Substitutions in a minibinder for an exonuclease

The target is an exonuclease from unclassified Cryomorphaceae, or possibly one domain of it.

Target sequence: MRHFAVDVETANNRRSSICQIGLVEVLDDRVVPVYSSLVRPPGNAYNYHNIRVHGIQPEDTRNSPTFEDVWPDIAAYFAHTVWAHNAPFDFGCLTATLEYYFLPVPTWKKGCTYRETRMGLKKACEHYGIFLLNHHDALADATACGEVLRRVRLERTPDGLRG

Starting binder sequence: MARFFVYEFKVSDYKEFAKKAAEVAEELGADFGVISNIGDKVQVVMGVSSEEIEKKIVERLTKIAEELIGSSNVETVSFAQ

Computed backbone of the complex, before any changes:
């Protein structure tokens, strides 16, 4: 079974305001980046709070693809199990954004590393000895989520799976 | 799409290597980094703005790995646009 991890950043309080997405494949022995893009959110509209969290500004996304442009490049990954480190948020944003563009919403096969660890991503990384530099970059956070997933799976696999 | 690299190093002291690697990433201006391990294999995933920065970081990390354990295997997976 193929497993992926996703992280999104949002430009404002609307769940449809994705402004960055990162995706990685999670293998037994490594995490492999497979997609990263800035995304022009609807109206290219940003709240100050969101900018302070992730550092992405309207100027950074003015010429970026919209999520409608991005989705064909990544939809196939979501035919597999995709994890996020607070899946209700990330999949809520994915759902709302697809609906905004009148795109079909798949039936998500999803997992949640927050649910499995009961820790925020940064704390989970500290717990597992994962060094995360520049938290709140979507590819960085997706990679960290994938590494956390690898550790959670190792703890649960008595002898049946490698790694 | 931004430039990313994935390198693996074999080191005997993961925490010392990871601390030094994080310092190099900050010094040379990596956009982000995730450093983790399975056993004595250390995976480094970093975002960088150019191939030149990637090469400098990799050169520094390779020397650090060699100092900590001697010869090491370095594998790369570049995320190209």
């Amino acid at each position: 079974m193929r497993h992926f991890a996703v992280d999104v950043e949002t430009a404002n309080n609307r769940r449809s305001s994705i402004c960055q997405i990162g995706l990685v494949e999670v293998l037994d022995d490594r995490v492999v980046p497979v997609y990263s893009s800035l995304v022009r959110p609807p109206g290219n509209a940003y709240n100050y709070h969101n900018i302070r969290v992730h550092g992405i500004q309207p100027e950074d996304t003015r010429n970026s693809p919209t999520f409608e442009d991005v989705w064909p490049d990544i939809a196939a990954y979501f035919a597999h199990t995709v994890w996020a480190h607070n899946a209700p948020f990330d999949f809520g944003c994915l759902t709302a954004t697809l609906e905004y563009y009148f795109l079909p919403v798949p039936t998500w096969k999803k997992g949640c590393t927050y649910r499995e660890t009961r820790m925020g991503l940064k704390k989970a990384c500290e717990h597992y000895g994962i060094f995360l530099l520049n938290h709140h970059d979507a590819l960085a956070d997706a990679t960290a989520c994938g590494e956390v997933l690898r550790r959670v799976r190792l703890e649960r696999t008595p002898d049946g799976l490698r790694g | 799409m931004a430039r990313f690299f994935v390198y693996e190093f074999k080191v005997s002291d993961y925490k010392e290597f990871a601390k030094k690697a994080a310092e190099v990433a900050e010094e040379l201006g990596a956009d982000f980094g995730v450093i983790s391990n399975i056993g004595d294999k250390v995976q480094v995933v970093m975002g960088v703005s150019s191939e030149e920065i990637e090469k400098k970081i990799v050169e520094r990390l390779t020397k650090i790995a060699e100092e900590l354990i001697g010869s090491s295997n370095v594998e790369t997976v570049s995320f190209a646009q």

All structures and binding effects here are computed predictions, with nothing measured.

With the starting binder as the working design, what does F4R do in its first strand?

Prediction: It is expected to hurt. R4 keeps the phenylalanine's contact with target L139 and hydrogen-bonds to target S36, but a charged group may be a poor neighbour for the leucine. F4 stays.

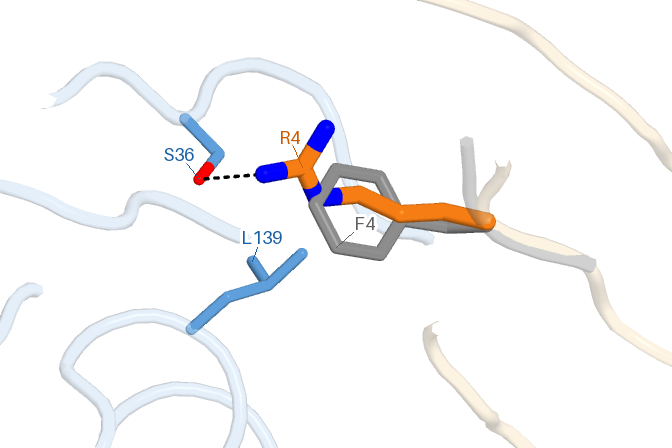
F4R beside target S36 and L139, with the old side chain gray, the new one orange and target residues blue. These views use one predicted model apiece and draw its polar contacts as dashes; the text follows the consensus of the predictions, so the two can differ.

How does a mutant combining F4L, F32N and E75D fare?

Prediction: Affinity is much lower. L4 still reaches target L139, but N32, in the second strand, loses the contact F32 made with it. Position 75 has no steady target contact. Removing both aromatic rings near L139 is a plausible cause, and the mutant is dropped.

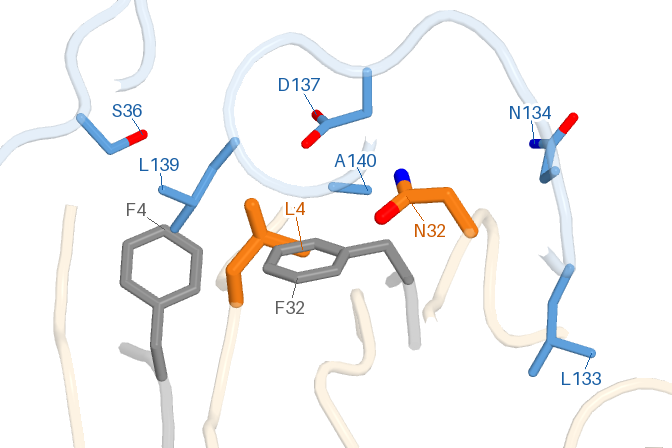
F32N and F4L near target N134, D137, L139 and A140.

What about F4W, K19E and G33A together?

Prediction: They are predicted to improve binding. Where F4 met only target L139, the broader W4 also covers target P33, V34, Y35 and S36. In the first helix, E19 rests against target F131, which K19 only grazed. A33 keeps its backbone hydrogen bond to target L133 and adds packing there. Any of these could contribute, and all enter the working design.

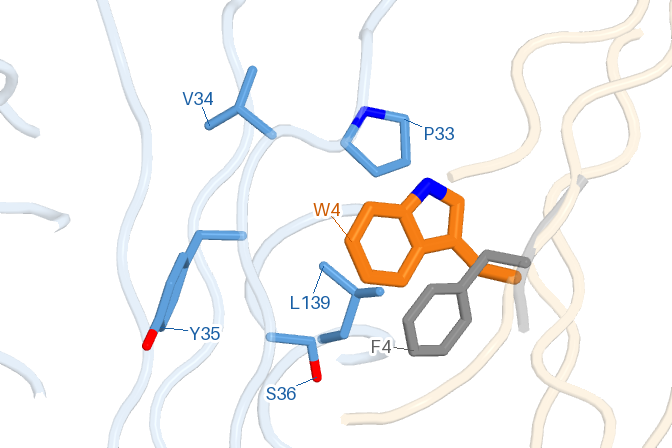
F4W with target P33, V34, Y35, S36 and L139.

Does I69L, in the second helix, matter?

Prediction: Affinity is essentially unchanged. Neither side chain steadily touches the target, and I69 stays.

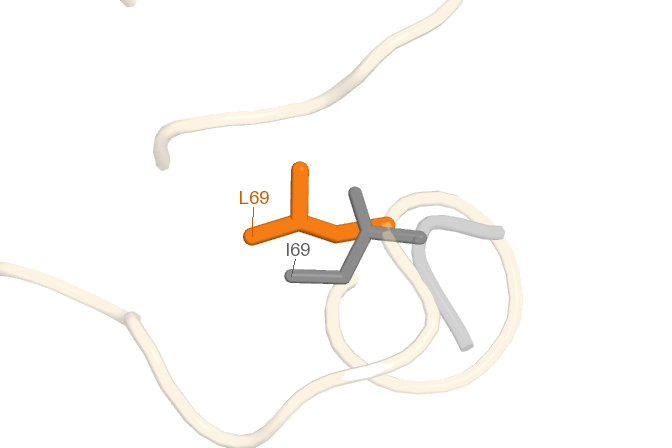
I69L, with no target residue close enough to draw.

What follows from pairing E26N with A33F?

Prediction: Affinity is lower. F33 keeps the alanine's contacts with target L133, but the shorter N26 hardly reaches that leucine, and binder A22 loses it. The ring may crowd this spot, or the glutamate's reach may be missed. Neither substitution is kept.

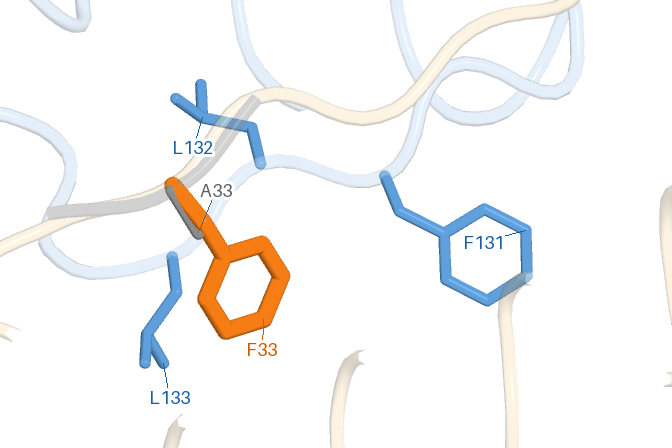
A33F near target F131, L132 and L133.

How do W4F, K15S and S36R fare as a set?

Prediction: They are expected to hurt badly. The modelled complex is too uncertain to read new contacts from. The mutant gives up the broad W4 ring and puts a long, positive side chain where binder S36 sat against target I130 and E147. Either could matter, while K15 only brushed target F131. The set is discarded.

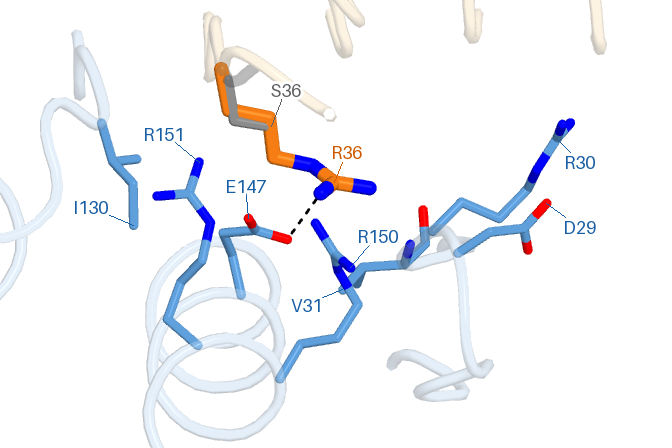
S36R with target residues including R30, I130, E147, R150 and R151.

What does I35L do in the second strand?

Prediction: It is predicted to impair binding. Both residues touch target F131 and share a backbone hydrogen bond with it. Binder A22 loses target L133, but other contacts appear, so the cause is unclear. Isoleucine's stronger preference for strands may matter. I35 stays.

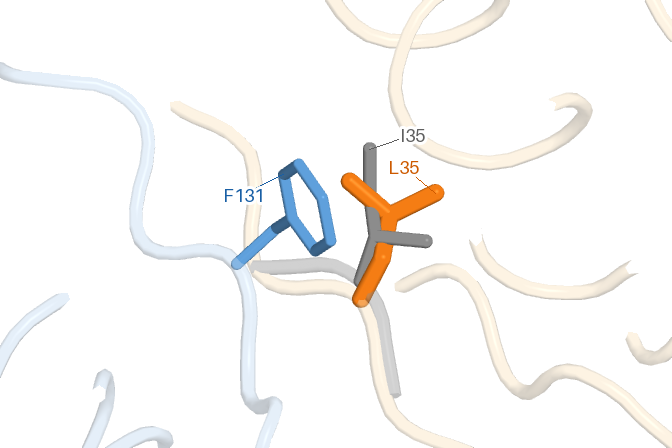
I35L beside target F131.

And if I35L comes with Y14F and E26A in the first helix?

Prediction: Affinity is far lower. Lacking a hydroxyl, F14 loses the hydrogen bond to the backbone of target G129, and it also leaves target F131. A26 no longer reaches target L133, while L35 keeps its contacts. The helix's losses probably add to the cost of I35L, and nothing is carried forward.

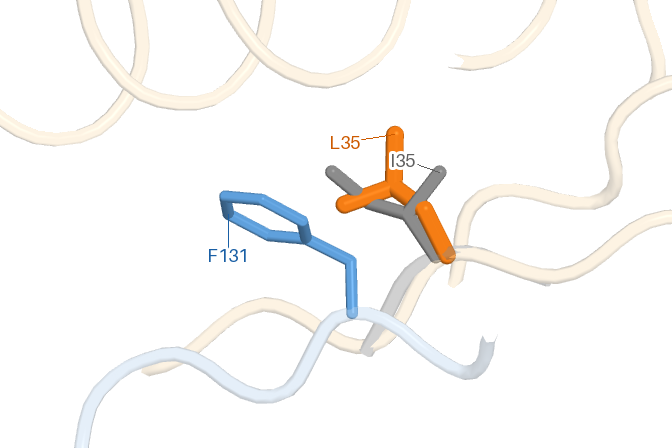
I35L, within the combined mutant, next to target F131.

What happens with Y14Q and V34A?

Prediction: The pair is expected to hurt greatly. Q14 has no steady contact where tyrosine held target G129 and F131. The smaller A34 keeps target T143 but loses A140, and the salt bridge from binder E8 to target R30 disappears. Both substitutions are set aside.

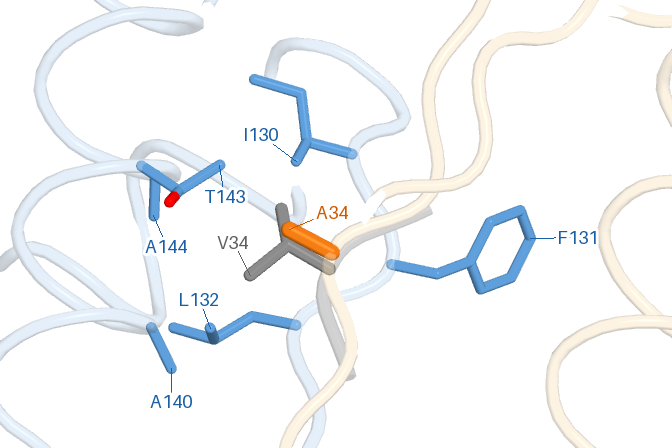
V34A near target L132, A140, T143 and A144.

How does the mutant with M1H, W4L and D31Y compare?

Prediction: Its predicted affinity is lower. L4 retains only target L139, giving up the stretch from P33 to S36. Position 1 makes no steady contact, and Y31 preserves the backbone hydrogen bond to target N134. Losing tryptophan is the likeliest explanation, and the working design stands.

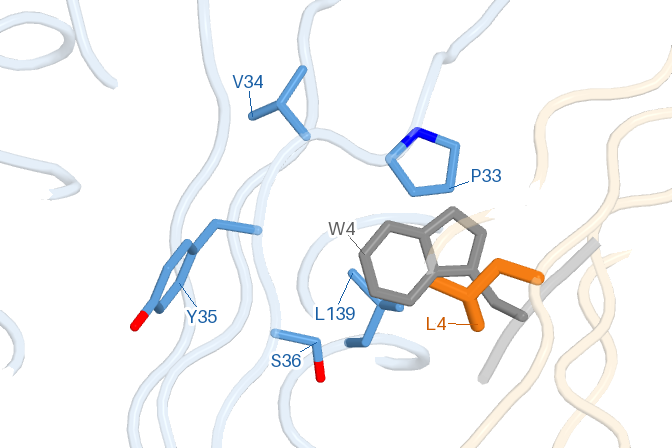
W4L with target P33, V34, Y35, S36 and L139.

What does A22M do in the first helix?

Prediction: It is expected to help. Alanine touched only target L133, whereas the long, flexible methionine spans both L133 and F131. Covering these hydrophobic side chains seems to outweigh the loss of packing between binder I35 and target F131. M22 joins the working design.

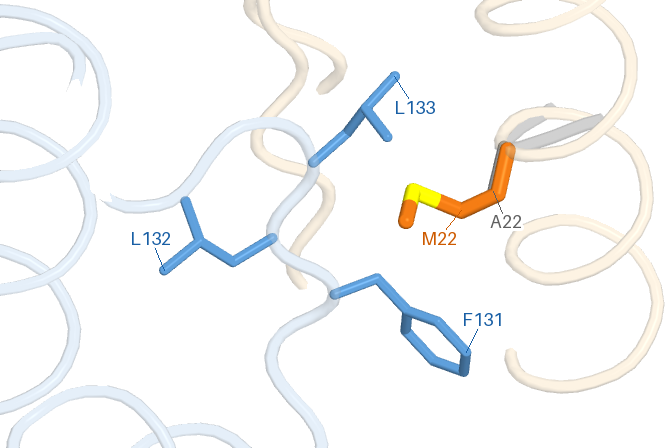
A22M beside target F131, L132 and L133.

What comes of A18P with V34I?

Prediction: They are predicted to impair binding severely. I34 adds target L132 and A144 to the valine's contacts, and P18 still touches target F131. However, binder Y14 loses both its hydrogen bond to target G129 and its contact with F131. Proline may distort the first helix, though crowding by I34 is also possible. Neither is kept.

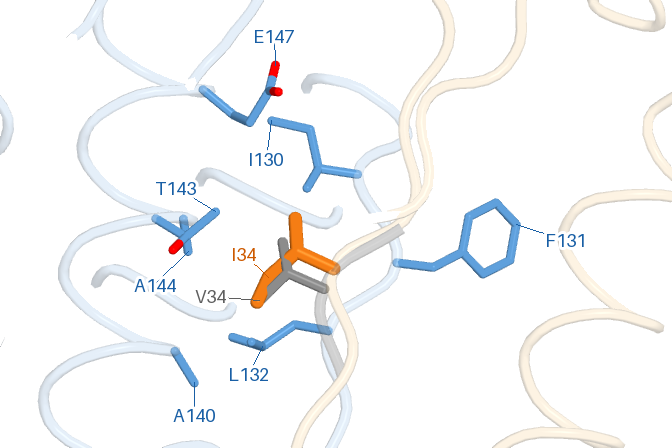
V34I near target L132, A140, T143 and A144.

Does V42T, in the third strand, make a difference?

Prediction: Affinity stays about level. Neither residue has a steady target contact, and new contacts from binder I38 bring no evident benefit. V42 stays.

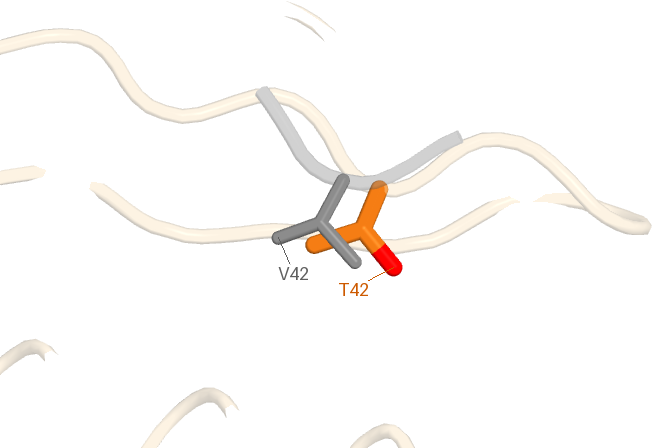
V42T, with no target residue within drawing range.

What is the effect of Y14W alone?

Prediction: Affinity is lower. Tryptophan still lies against target F131 but loses the hydrogen bond to the G129 backbone. This suggests that the placement of tyrosine's hydroxyl matters, so Y14 stays.

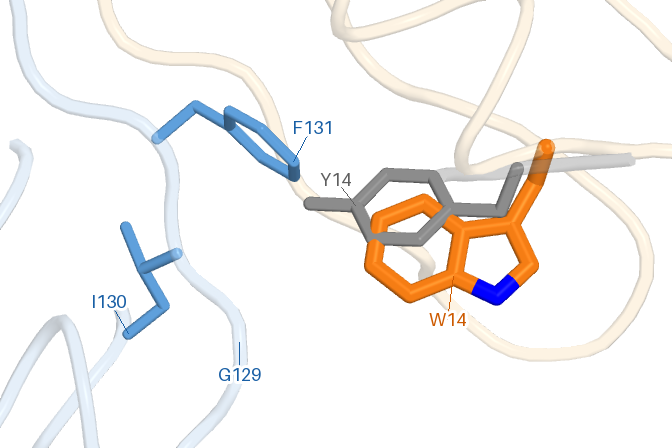
Y14W with target G129, I130 and F131.

How does F32V fare?

Prediction: It is expected to hurt. Valine keeps target D137 and A140 and gains N134, but misses L139, as asparagine did. The phenyl ring's reach to that leucine appears valuable, and F32 is retained.

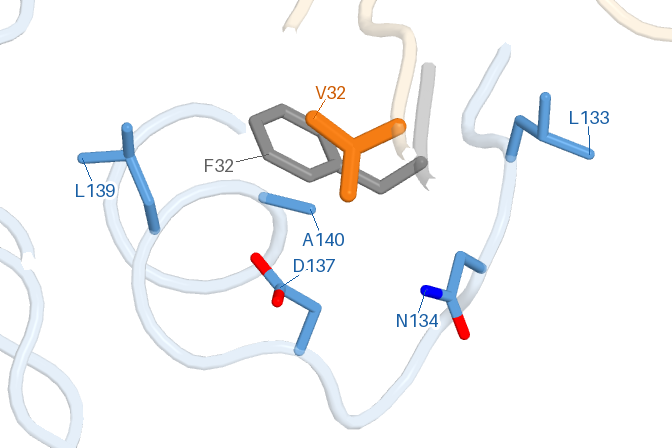
F32V near target N134, D137, L139 and A140.

What about V77E in the fourth strand?

Prediction: No appreciable change in binding is expected. The position has no steady target contact with or without the charge, and V77 stays.

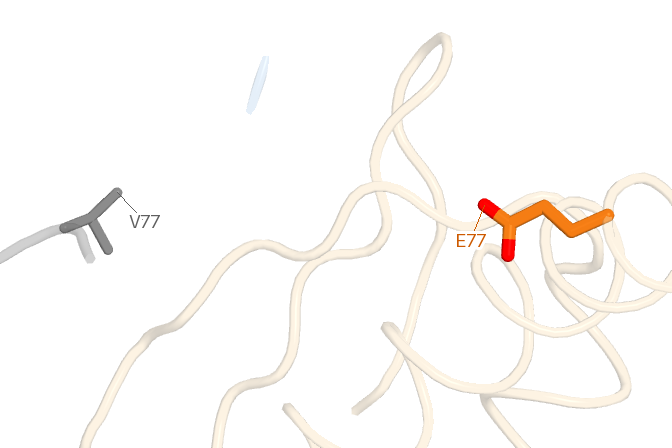
V77E, with the old binder laid onto the new pose and no target residue close enough to draw.

What do S36N and V74A do together?

Prediction: Affinity is higher. N36 stays against target E147 but loses the serine's hydrogen bond to it and its contact with target I130. Binder I35 regains packing with target F131, while binder K41 is no longer close to the like-charged target R30. Loop position 74 has no steady contact. These shifts do not clearly explain the gain or assign it to either substitution. Both are carried forward.

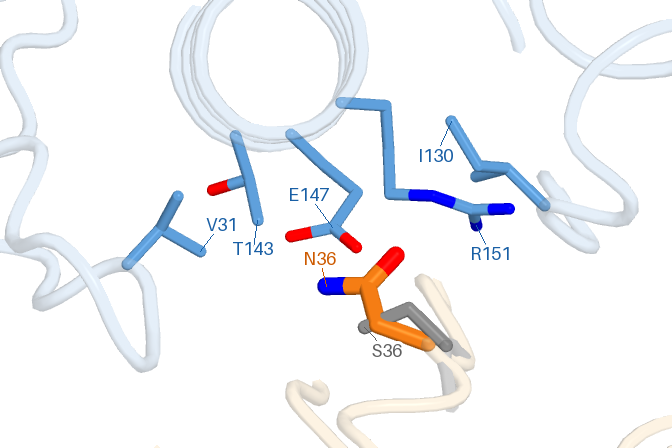
S36N near target I130, T143, E147 and R151.

This last working design is the best overall. It carries F4W, K19E, A22M, G33A, S36N and V74A, and has a confidently modelled interface and much higher predicted affinity than the start.

Final binder sequence: MARWFVYEFKVSDYKEFAEKAMEVAEELGADFAVINNIGDKVQVVMGVSSEEIEKKIVERLTKIAEELIGSSNAETVSFAQ

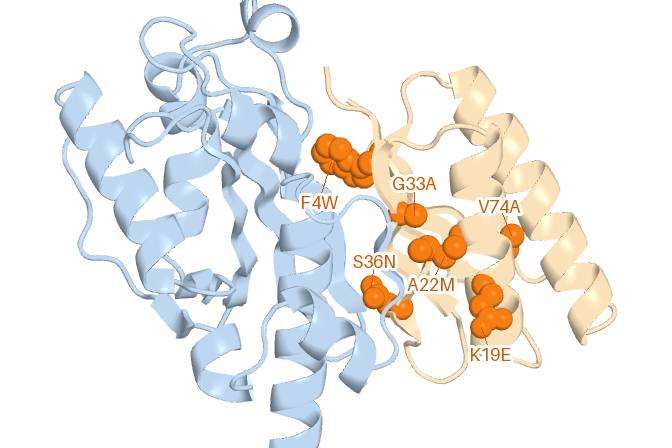
The whole final complex, with the target pale blue, the binder pale orange and side chains that differ from the start as orange spheres.

The predictions favor a binder whose second strand pairs with the target's, through backbone hydrogen bonds from A33 and I35 to target L133 and F131. Those target side chains are best covered by the first helix, with methionine at binder 22 supported by A18, E19 and E26. Tyrosine at binder 14 supplies a hydrogen bond to target G129 that no tested replacement keeps.

Around target L139, the predictions favor aromatic rings: phenylalanine at binder 32 and tryptophan at 4, which also covers target P33 to S36. Binder V34 sits against target A140 and T143, N36 meets target E147, and E8 pairs with target R30.

They disfavor arginine at binder 4, smaller side chains at 32 and leucine at 35. Proline at 18, phenylalanine at 33, arginine at 36 and either alanine or isoleucine at 34 are also suspect, though each was tried only alongside other substitutions. The changes tried away from the interface at 42, 69 and 77 offer no predicted gain.